# Reshaping a minibinder for a YCII-related domain

The binder covers a patch of strands, together with flanking helices and loops, on a YCII-related domain-containing protein from Actinomycetes. All structures and outcomes here are computed predictions, plausible but untested at the bench.

Target sequence: MADTYVYLIHEGDWDSDAYLGGEPTTDAGPAGKDPSAAAASDMDASFPEHKAFQQAVADLGARIMGGAALQNSRYGGTVTPGSGNRAVEDAVYTDGPFTDTSEVITGFYLVETDDEDTARRIAALVPTTSRIEWRKVFPTGM

Starting binder: PLSPAIKKVAKQMRELVKEMRKNGLPFIFFAGGDDDDDDDEENALDYFILFMSLKSLYIRLVEADQ

The 66-residue binder lays helix 1 against target W14 and Y19, a loop along target strand M65–A68, and helix 2 across target H50, A69 and Y109. Each new design is made from, and compared with, the best so far, called the working design. Only improvements carry forward.

## E63->K

Binder E63, in helix 2, rests against target T129. Does reversing its charge gain or lose affinity? Neither, by prediction. Lysine hydrogen-bonds to the T129 backbone, and charge seems to matter little here.

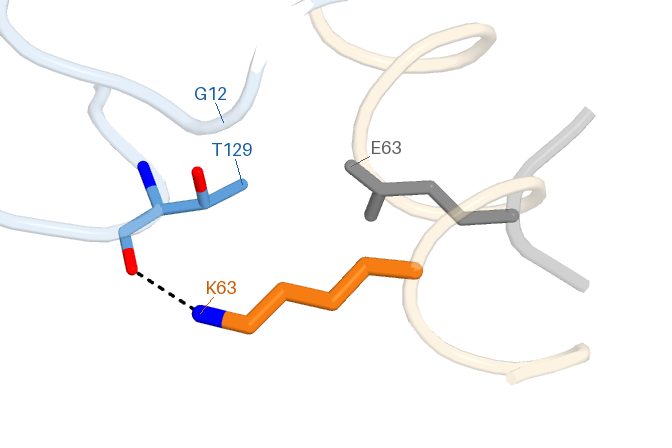
E63->K near target G12 and T129, with the old side chain gray, the new one orange and target residues blue. The close-ups each come from a single predicted structure, whose polar contacts are dashed; the description keeps to bonds found in a majority of the models.

## F30->Y

Binder loop residue F30 touches target L110. How does adding a hydroxyl change affinity? It probably leaves it unchanged. Tyrosine meets target M65 instead, apparently an even trade.

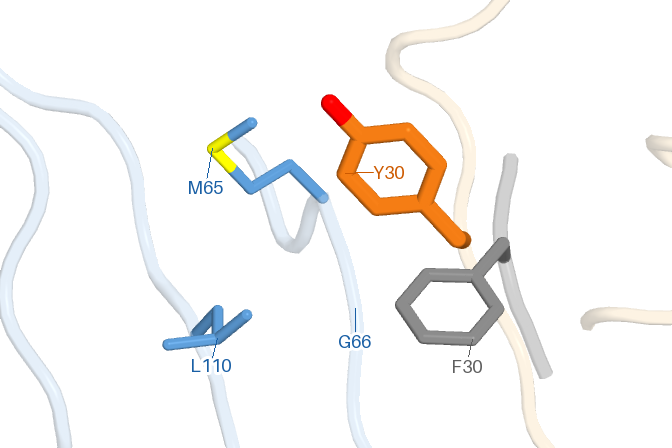
F30->Y beside target M65, G66 and L110.

## A31->V

Binder loop residue A31 touches target M65 and shares a backbone hydrogen bond with it. Would valine bind better or worse? About the same, as modelled. Both contacts persist, plausibly because backbone pairing tolerates either side chain. Binder R60 adds a hydrogen bond to the target T128 backbone.

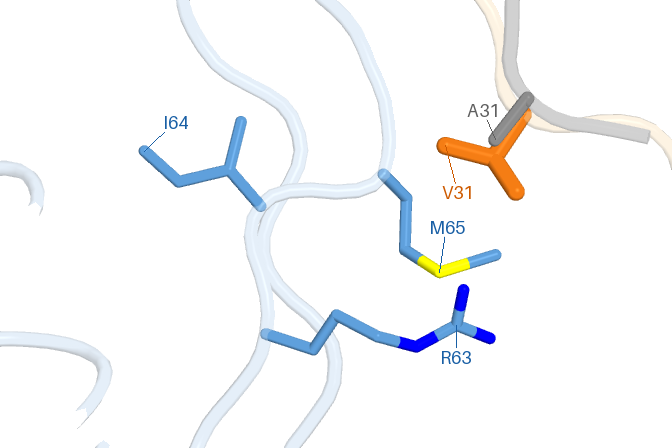
A31->V beside target R63, I64 and M65.

## R14->V, L45->Y and F48->M

In helix 1, R14 touches target Y19 and hydrogen-bonds to its backbone. In helix 2, L45 grazes target Q54 and I64, while F48 covers G67, A68 and Y109. True or false: these swaps beat the working design. False; a tie is predicted.

Y45 sits more firmly on its neighbors, V14 reaches target P24 but loses the hydrogen bond, and M48 releases target A68. Gains and losses may cancel.

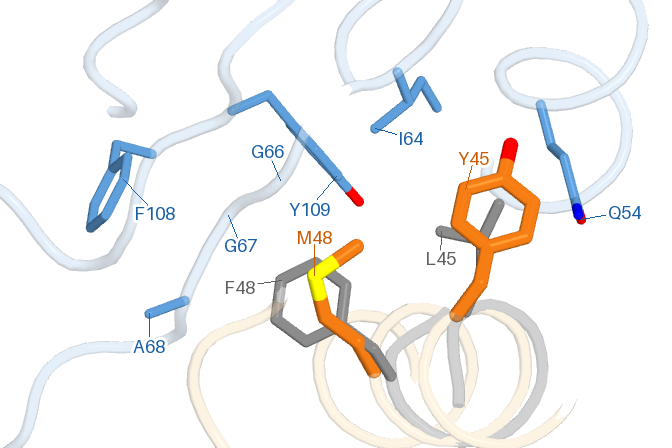
F48->M and L45->Y among target Q54, I64, G67, A68 and Y109.

## K18->A

Binder K18, in helix 1, only brushes target T25. Which way would alanine move binding? It is expected to stay put. Alanine makes no lasting contact, and there was probably little to lose.

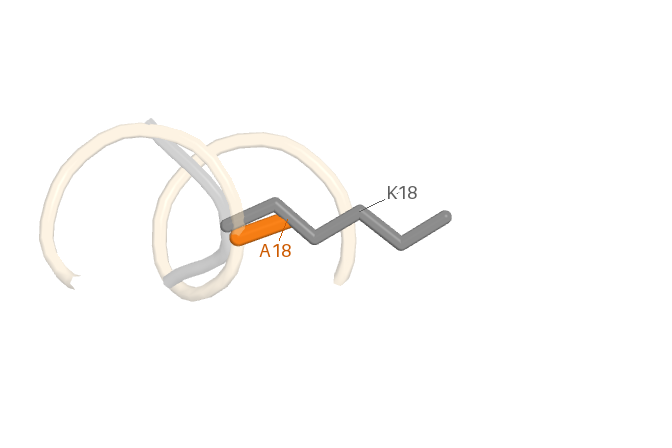
K18->A, with no target residue near enough to draw.

## Q12->Y

Binder Q12, in helix 1, leans on target M43. Is tyrosine deleterious? No, it is predicted to be neutral. This design cannot be placed reliably on the target, however, so contacts offer no explanation.

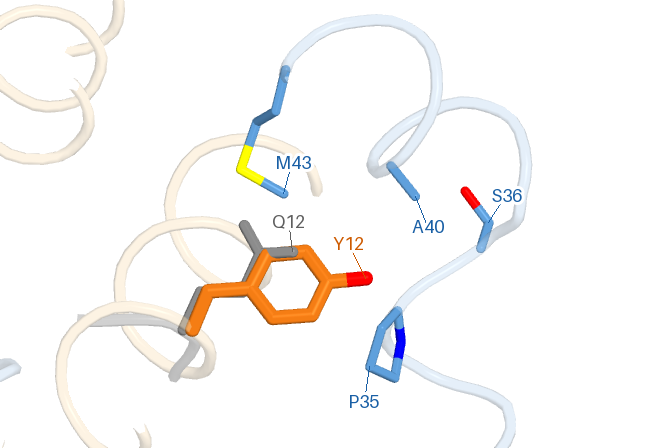
Q12->Y near target P35, S36, A40 and M43.

## I59->R

Binder I59, in helix 2, contacts target E11 and W14. Is affinity gained or lost with arginine? The prediction shows neither. Arginine hydrogen-bonds to the target backbone at G12 and D13, perhaps offsetting the lost packing and a lost backbone bond between binder F29 and target G67.

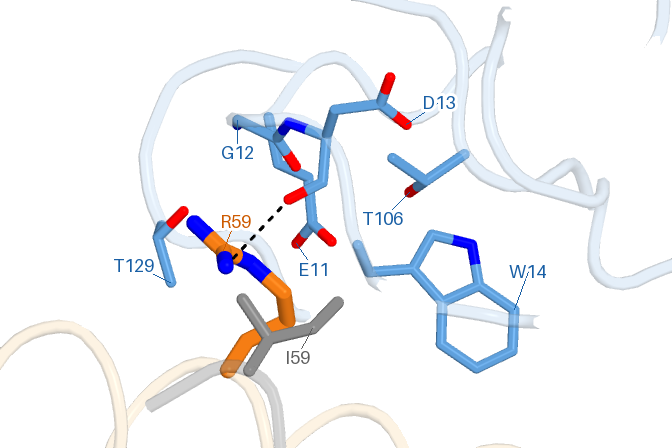
I59->R near target E11, G12, D13 and W14.

## K8->S, A10->H and K55->W

In helix 1, K8 has no steady partner and A10 touches target Y19. In helix 2, K55 forms a salt bridge with target E11, hydrogen-bonds to T106 and touches W14 and A69. What do these swaps do to affinity? Probably very little.

H10 meets target L20. W55 loses the salt bridge but keeps the packing, adds target L70 and bonds to the L70 and T106 backbones, which may compensate.

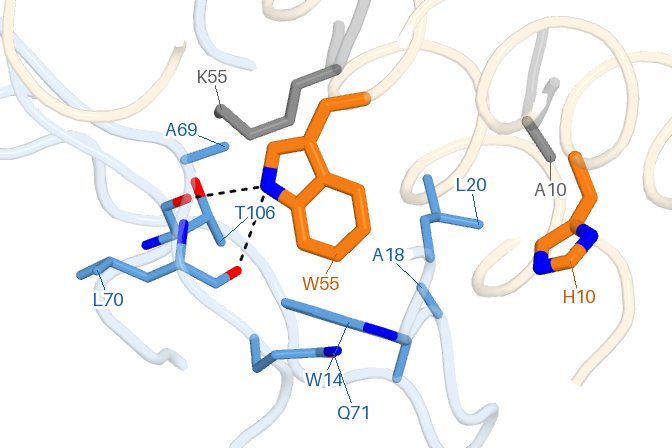
K55->W and A10->H among target W14, L20, A69, L70 and T106.

## S53->D

Binder S53, in helix 2, skims target F47, H50 and K51. Would an aspartate version bind better or worse? Better; predicted binding improves, and this becomes the working design.

D53 nestles against target P48 and H50 and hydrogen-bonds to the backbone of E49, H50 and K51. These begin a target helix, where exposed NH groups welcome a negative charge, so aspartate likely acts as a helix cap. Binder R60 also bonds to the target T128 backbone, while binder Q12 leaves target M43.

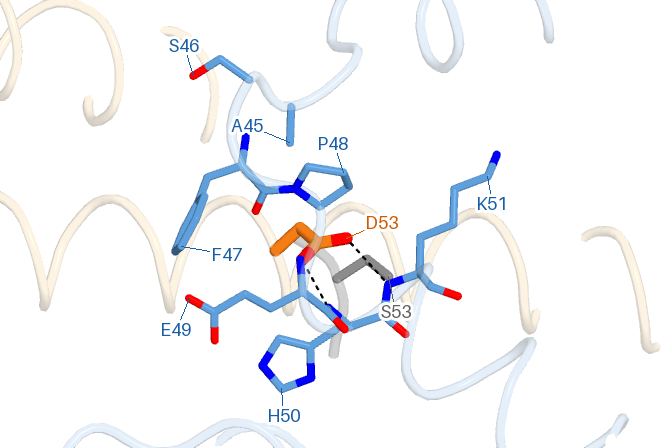
S53->D beside target P48, E49, H50 and K51.

## L16->G, F29->Y and D53->H

Binder L16, in helix 1, grazes target M43. Loop residue F29 lies on target M65 and G66 and pairs with the G67 backbone, while D53 holds the start of the target helix. True or false: this trio outperforms the working design. False; it is predicted to underperform.

No dependable binding arrangement emerges. Histidine may spoil the cap and glycine may loosen helix 1, but the effects cannot be separated.

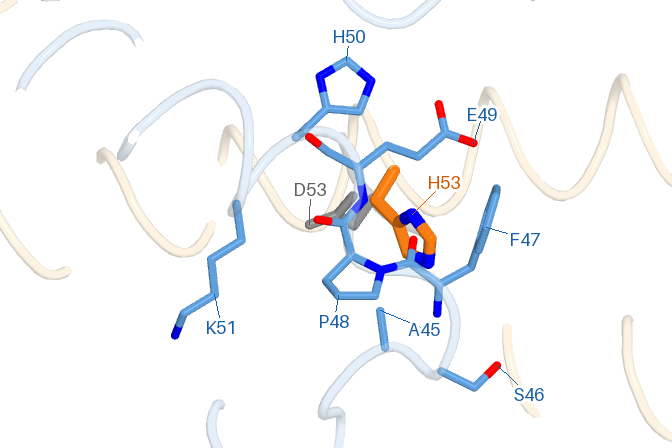
D53->H beside target P48, E49, H50 and K51.

## F48->Y, I49->T and M52->S

These helix 2 residues all touch target Y109 and together cover G67–A69, H50, K51 and Q54. In what direction would the swaps move binding? Sharply downward, in the prediction. The binder's placement becomes uncertain. All three swaps add polarity and two remove bulk, probably undermining a hydrophobic core.

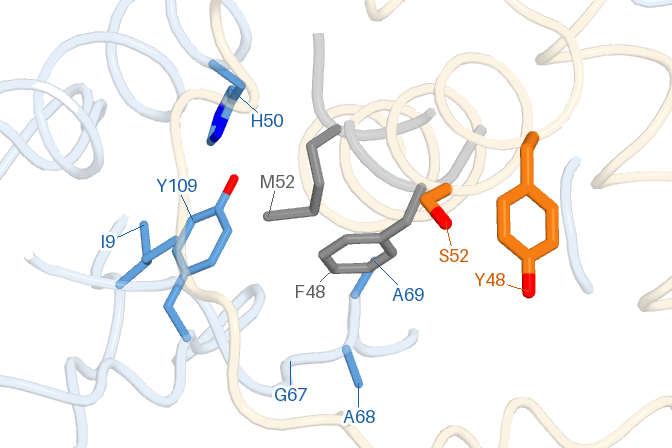
F48->Y and M52->S near target H50, G67, A68, A69 and Y109.

## V17->D

Binder V17, in helix 1, rests on target Y19. Does aspartate harm binding? No, the computed effect is neutral. The binder shifts and D17 only brushes target L20, suggesting that the valine contact is dispensable.

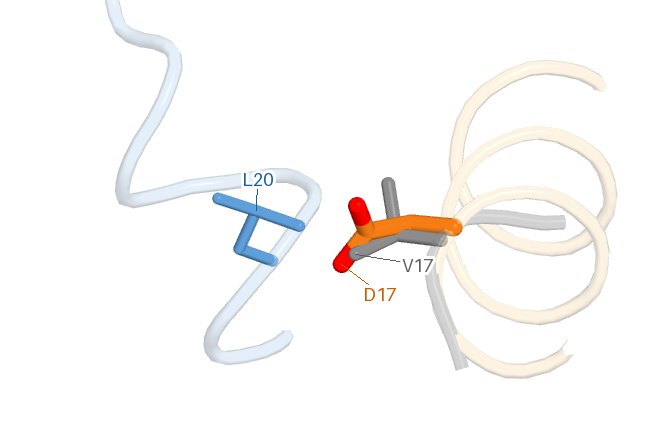
V17->D near target L20.

## R21->K

Binder R21, in helix 1, lightly touches target Y19, G22, E23 and T25. Does lysine lose or gain affinity? Neither is predicted. It finds no steady partner, so those glancing contacts likely contribute little.

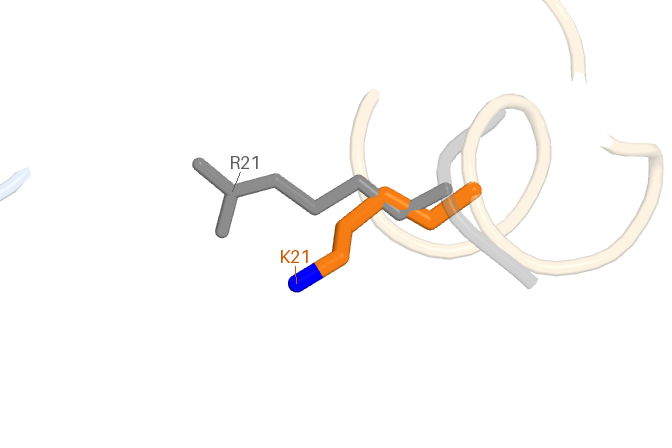
R21->K, with no target residue within drawing range.

## L50->Y, K55->A and S56->Q

In helix 2, L50 touches target M43, K55 bridges to target E11, and S56 grazes target E49 and H50. How does affinity respond to these swaps? It probably holds steady.

The binder shifts, Y50 meets target P35, and A55 keeps only target W14. Q56 hydrogen-bonds to target E49, possibly helping to offset the missing salt bridge.

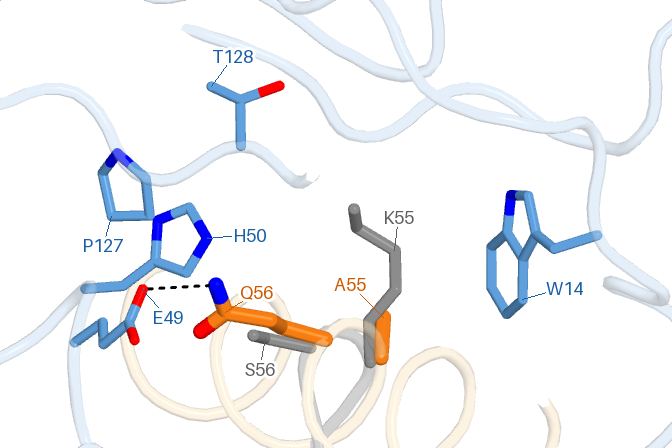
K55->A and S56->Q near target W14, E49 and H50.

## Y58->Q

Binder Y58, in helix 2, lies against target W14. Is glutamine better or worse for binding? Far worse, by prediction, and the design has no reliable fit on the target. Glutamine probably cannot replace the broad aromatic surface that tyrosine offers tryptophan.

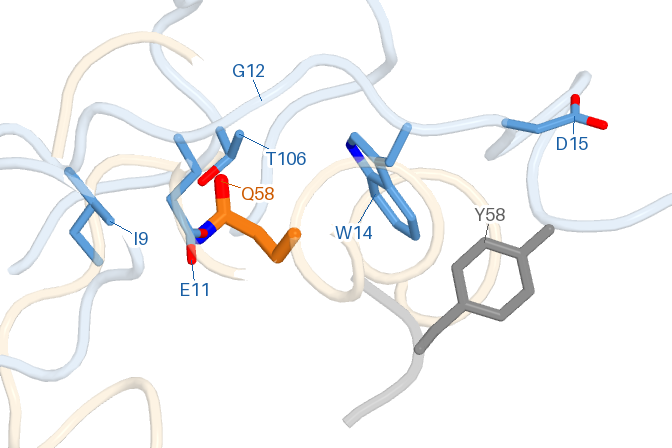
Y58->Q near target E11, W14 and D15.

## D34->H, M52->E and R60->E

Binder loop residue D34 has no lasting contact. In helix 2, M52 touches target H50, A69 and Y109, while R60 forms a salt bridge with target E49 and contacts T128 and T129. True or false: these swaps improve binding. False; predicted binding falls steeply.

The new contacts cannot be trusted. Burying a charge at 52 and repelling target E49 from 60 are both plausible causes, though neither is tested alone.

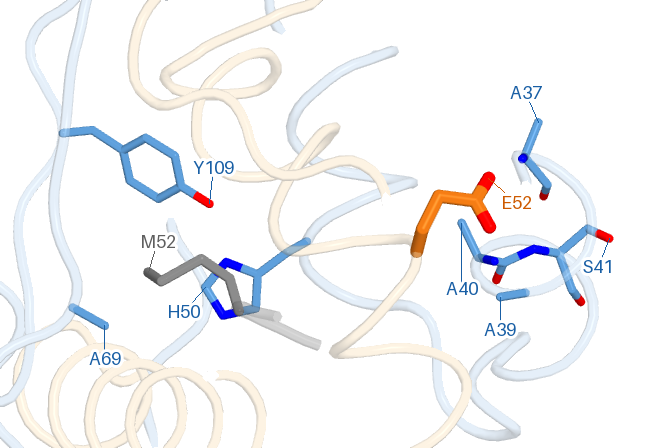
M52->E near target H50, A69 and Y109.

## F27->N

Binder loop residue F27 only skims target G67, A68 and A69. Which way, if any, does asparagine move binding? Strongly upward, as modelled. It joins D53 in the working design.

N27 merely grazes target A68. Binder F30 moves from target L110 to M65, binder I28 leaves target A68, and binder K8 reaches target D42. These contacts do not explain so large a gain; perhaps a small, turn-friendly residue lets the loop settle better.

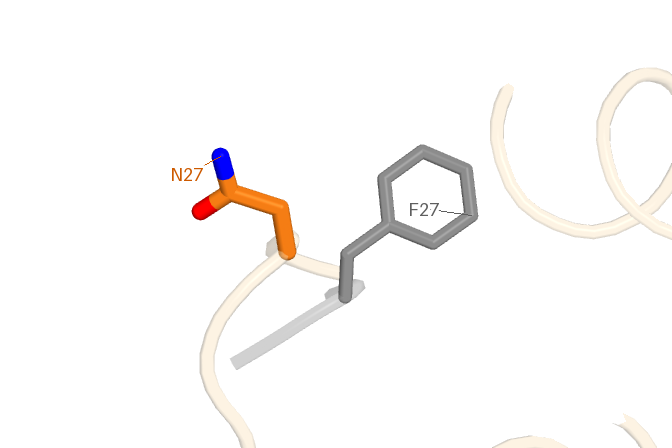
F27->N, with no target residue close enough to show.

## E63->L

Binder E63 now hydrogen-bonds to target T129 and the G12 backbone. Is leucine detrimental? No, it is expected to be neutral. It still touches T129 but loses both bonds. As with lysine earlier, the acid appears unnecessary.

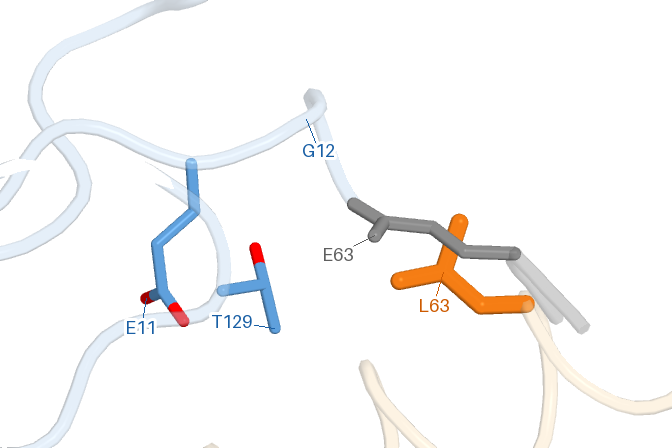
E63->L near target E11, G12 and T129.

## F29->Y, A31->S and E63->L

Binder F29 covers target I64–G66 and pairs with the G67 backbone, A31 pairs with target M65, and E63 bonds to target G12 and T129. Does this combination gain or lose affinity? It gains predicted affinity, and all three swaps are kept.

Y29 and S31 preserve the strand contacts, S31 adds a hydrogen bond to target R63, and L63 scarcely reaches target T129. Since E63->L alone is neutral, the loop swaps probably contribute. The serine bond is a plausible reason, but no design isolates it.

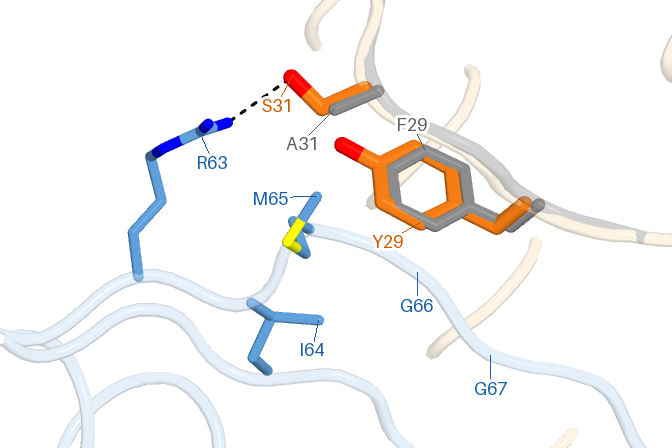
F29->Y and A31->S along target R63–G67.

## What this target wants

The best design carries F27->N, F29->Y, A31->S, S53->D and E63->L. It is predicted to bind far better than the start, with a confidently modelled interface.

Final binder: PLSPAIKKVAKQMRELVKEMRKNGLPNIYFSGGDDDDDDDEENALDYFILFMDLKSLYIRLVLADQ

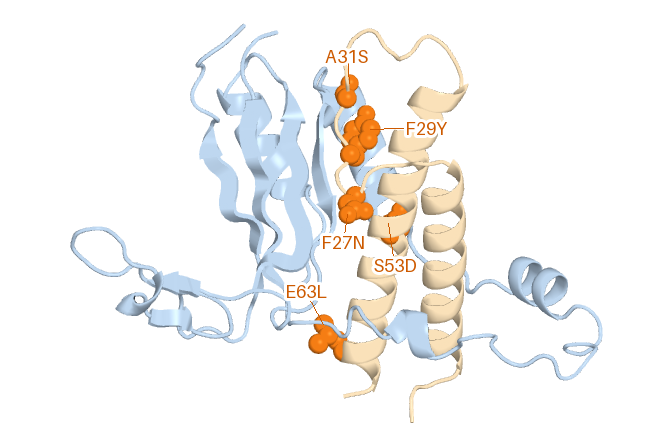
The final complex, with the target pale blue, the binder pale orange and changed side chains as orange spheres.

The predictions favor a helix 2 with hydrophobic residues at 48, 49 and 52 over target Y109, an aromatic at 58 against target W14, and aspartate at 53 to cap the target helix. Binder R60 complements target E49, whereas the K55 salt bridge appears replaceable alongside other swaps. In the loop, they favor backbone pairing from 29 and 31 to target G67 and M65, an aromatic at 29, asparagine over phenylalanine at 27, and possibly serine at 31.

Binder positions 17, 18, 21 and 63 tolerate the swaps tried. The predictions argue against removing the ring at 58 and, less directly because those swaps come in groups, against making 48, 49 and 52 polar, giving up the cap at 53, or placing an acid at 60 opposite target E49.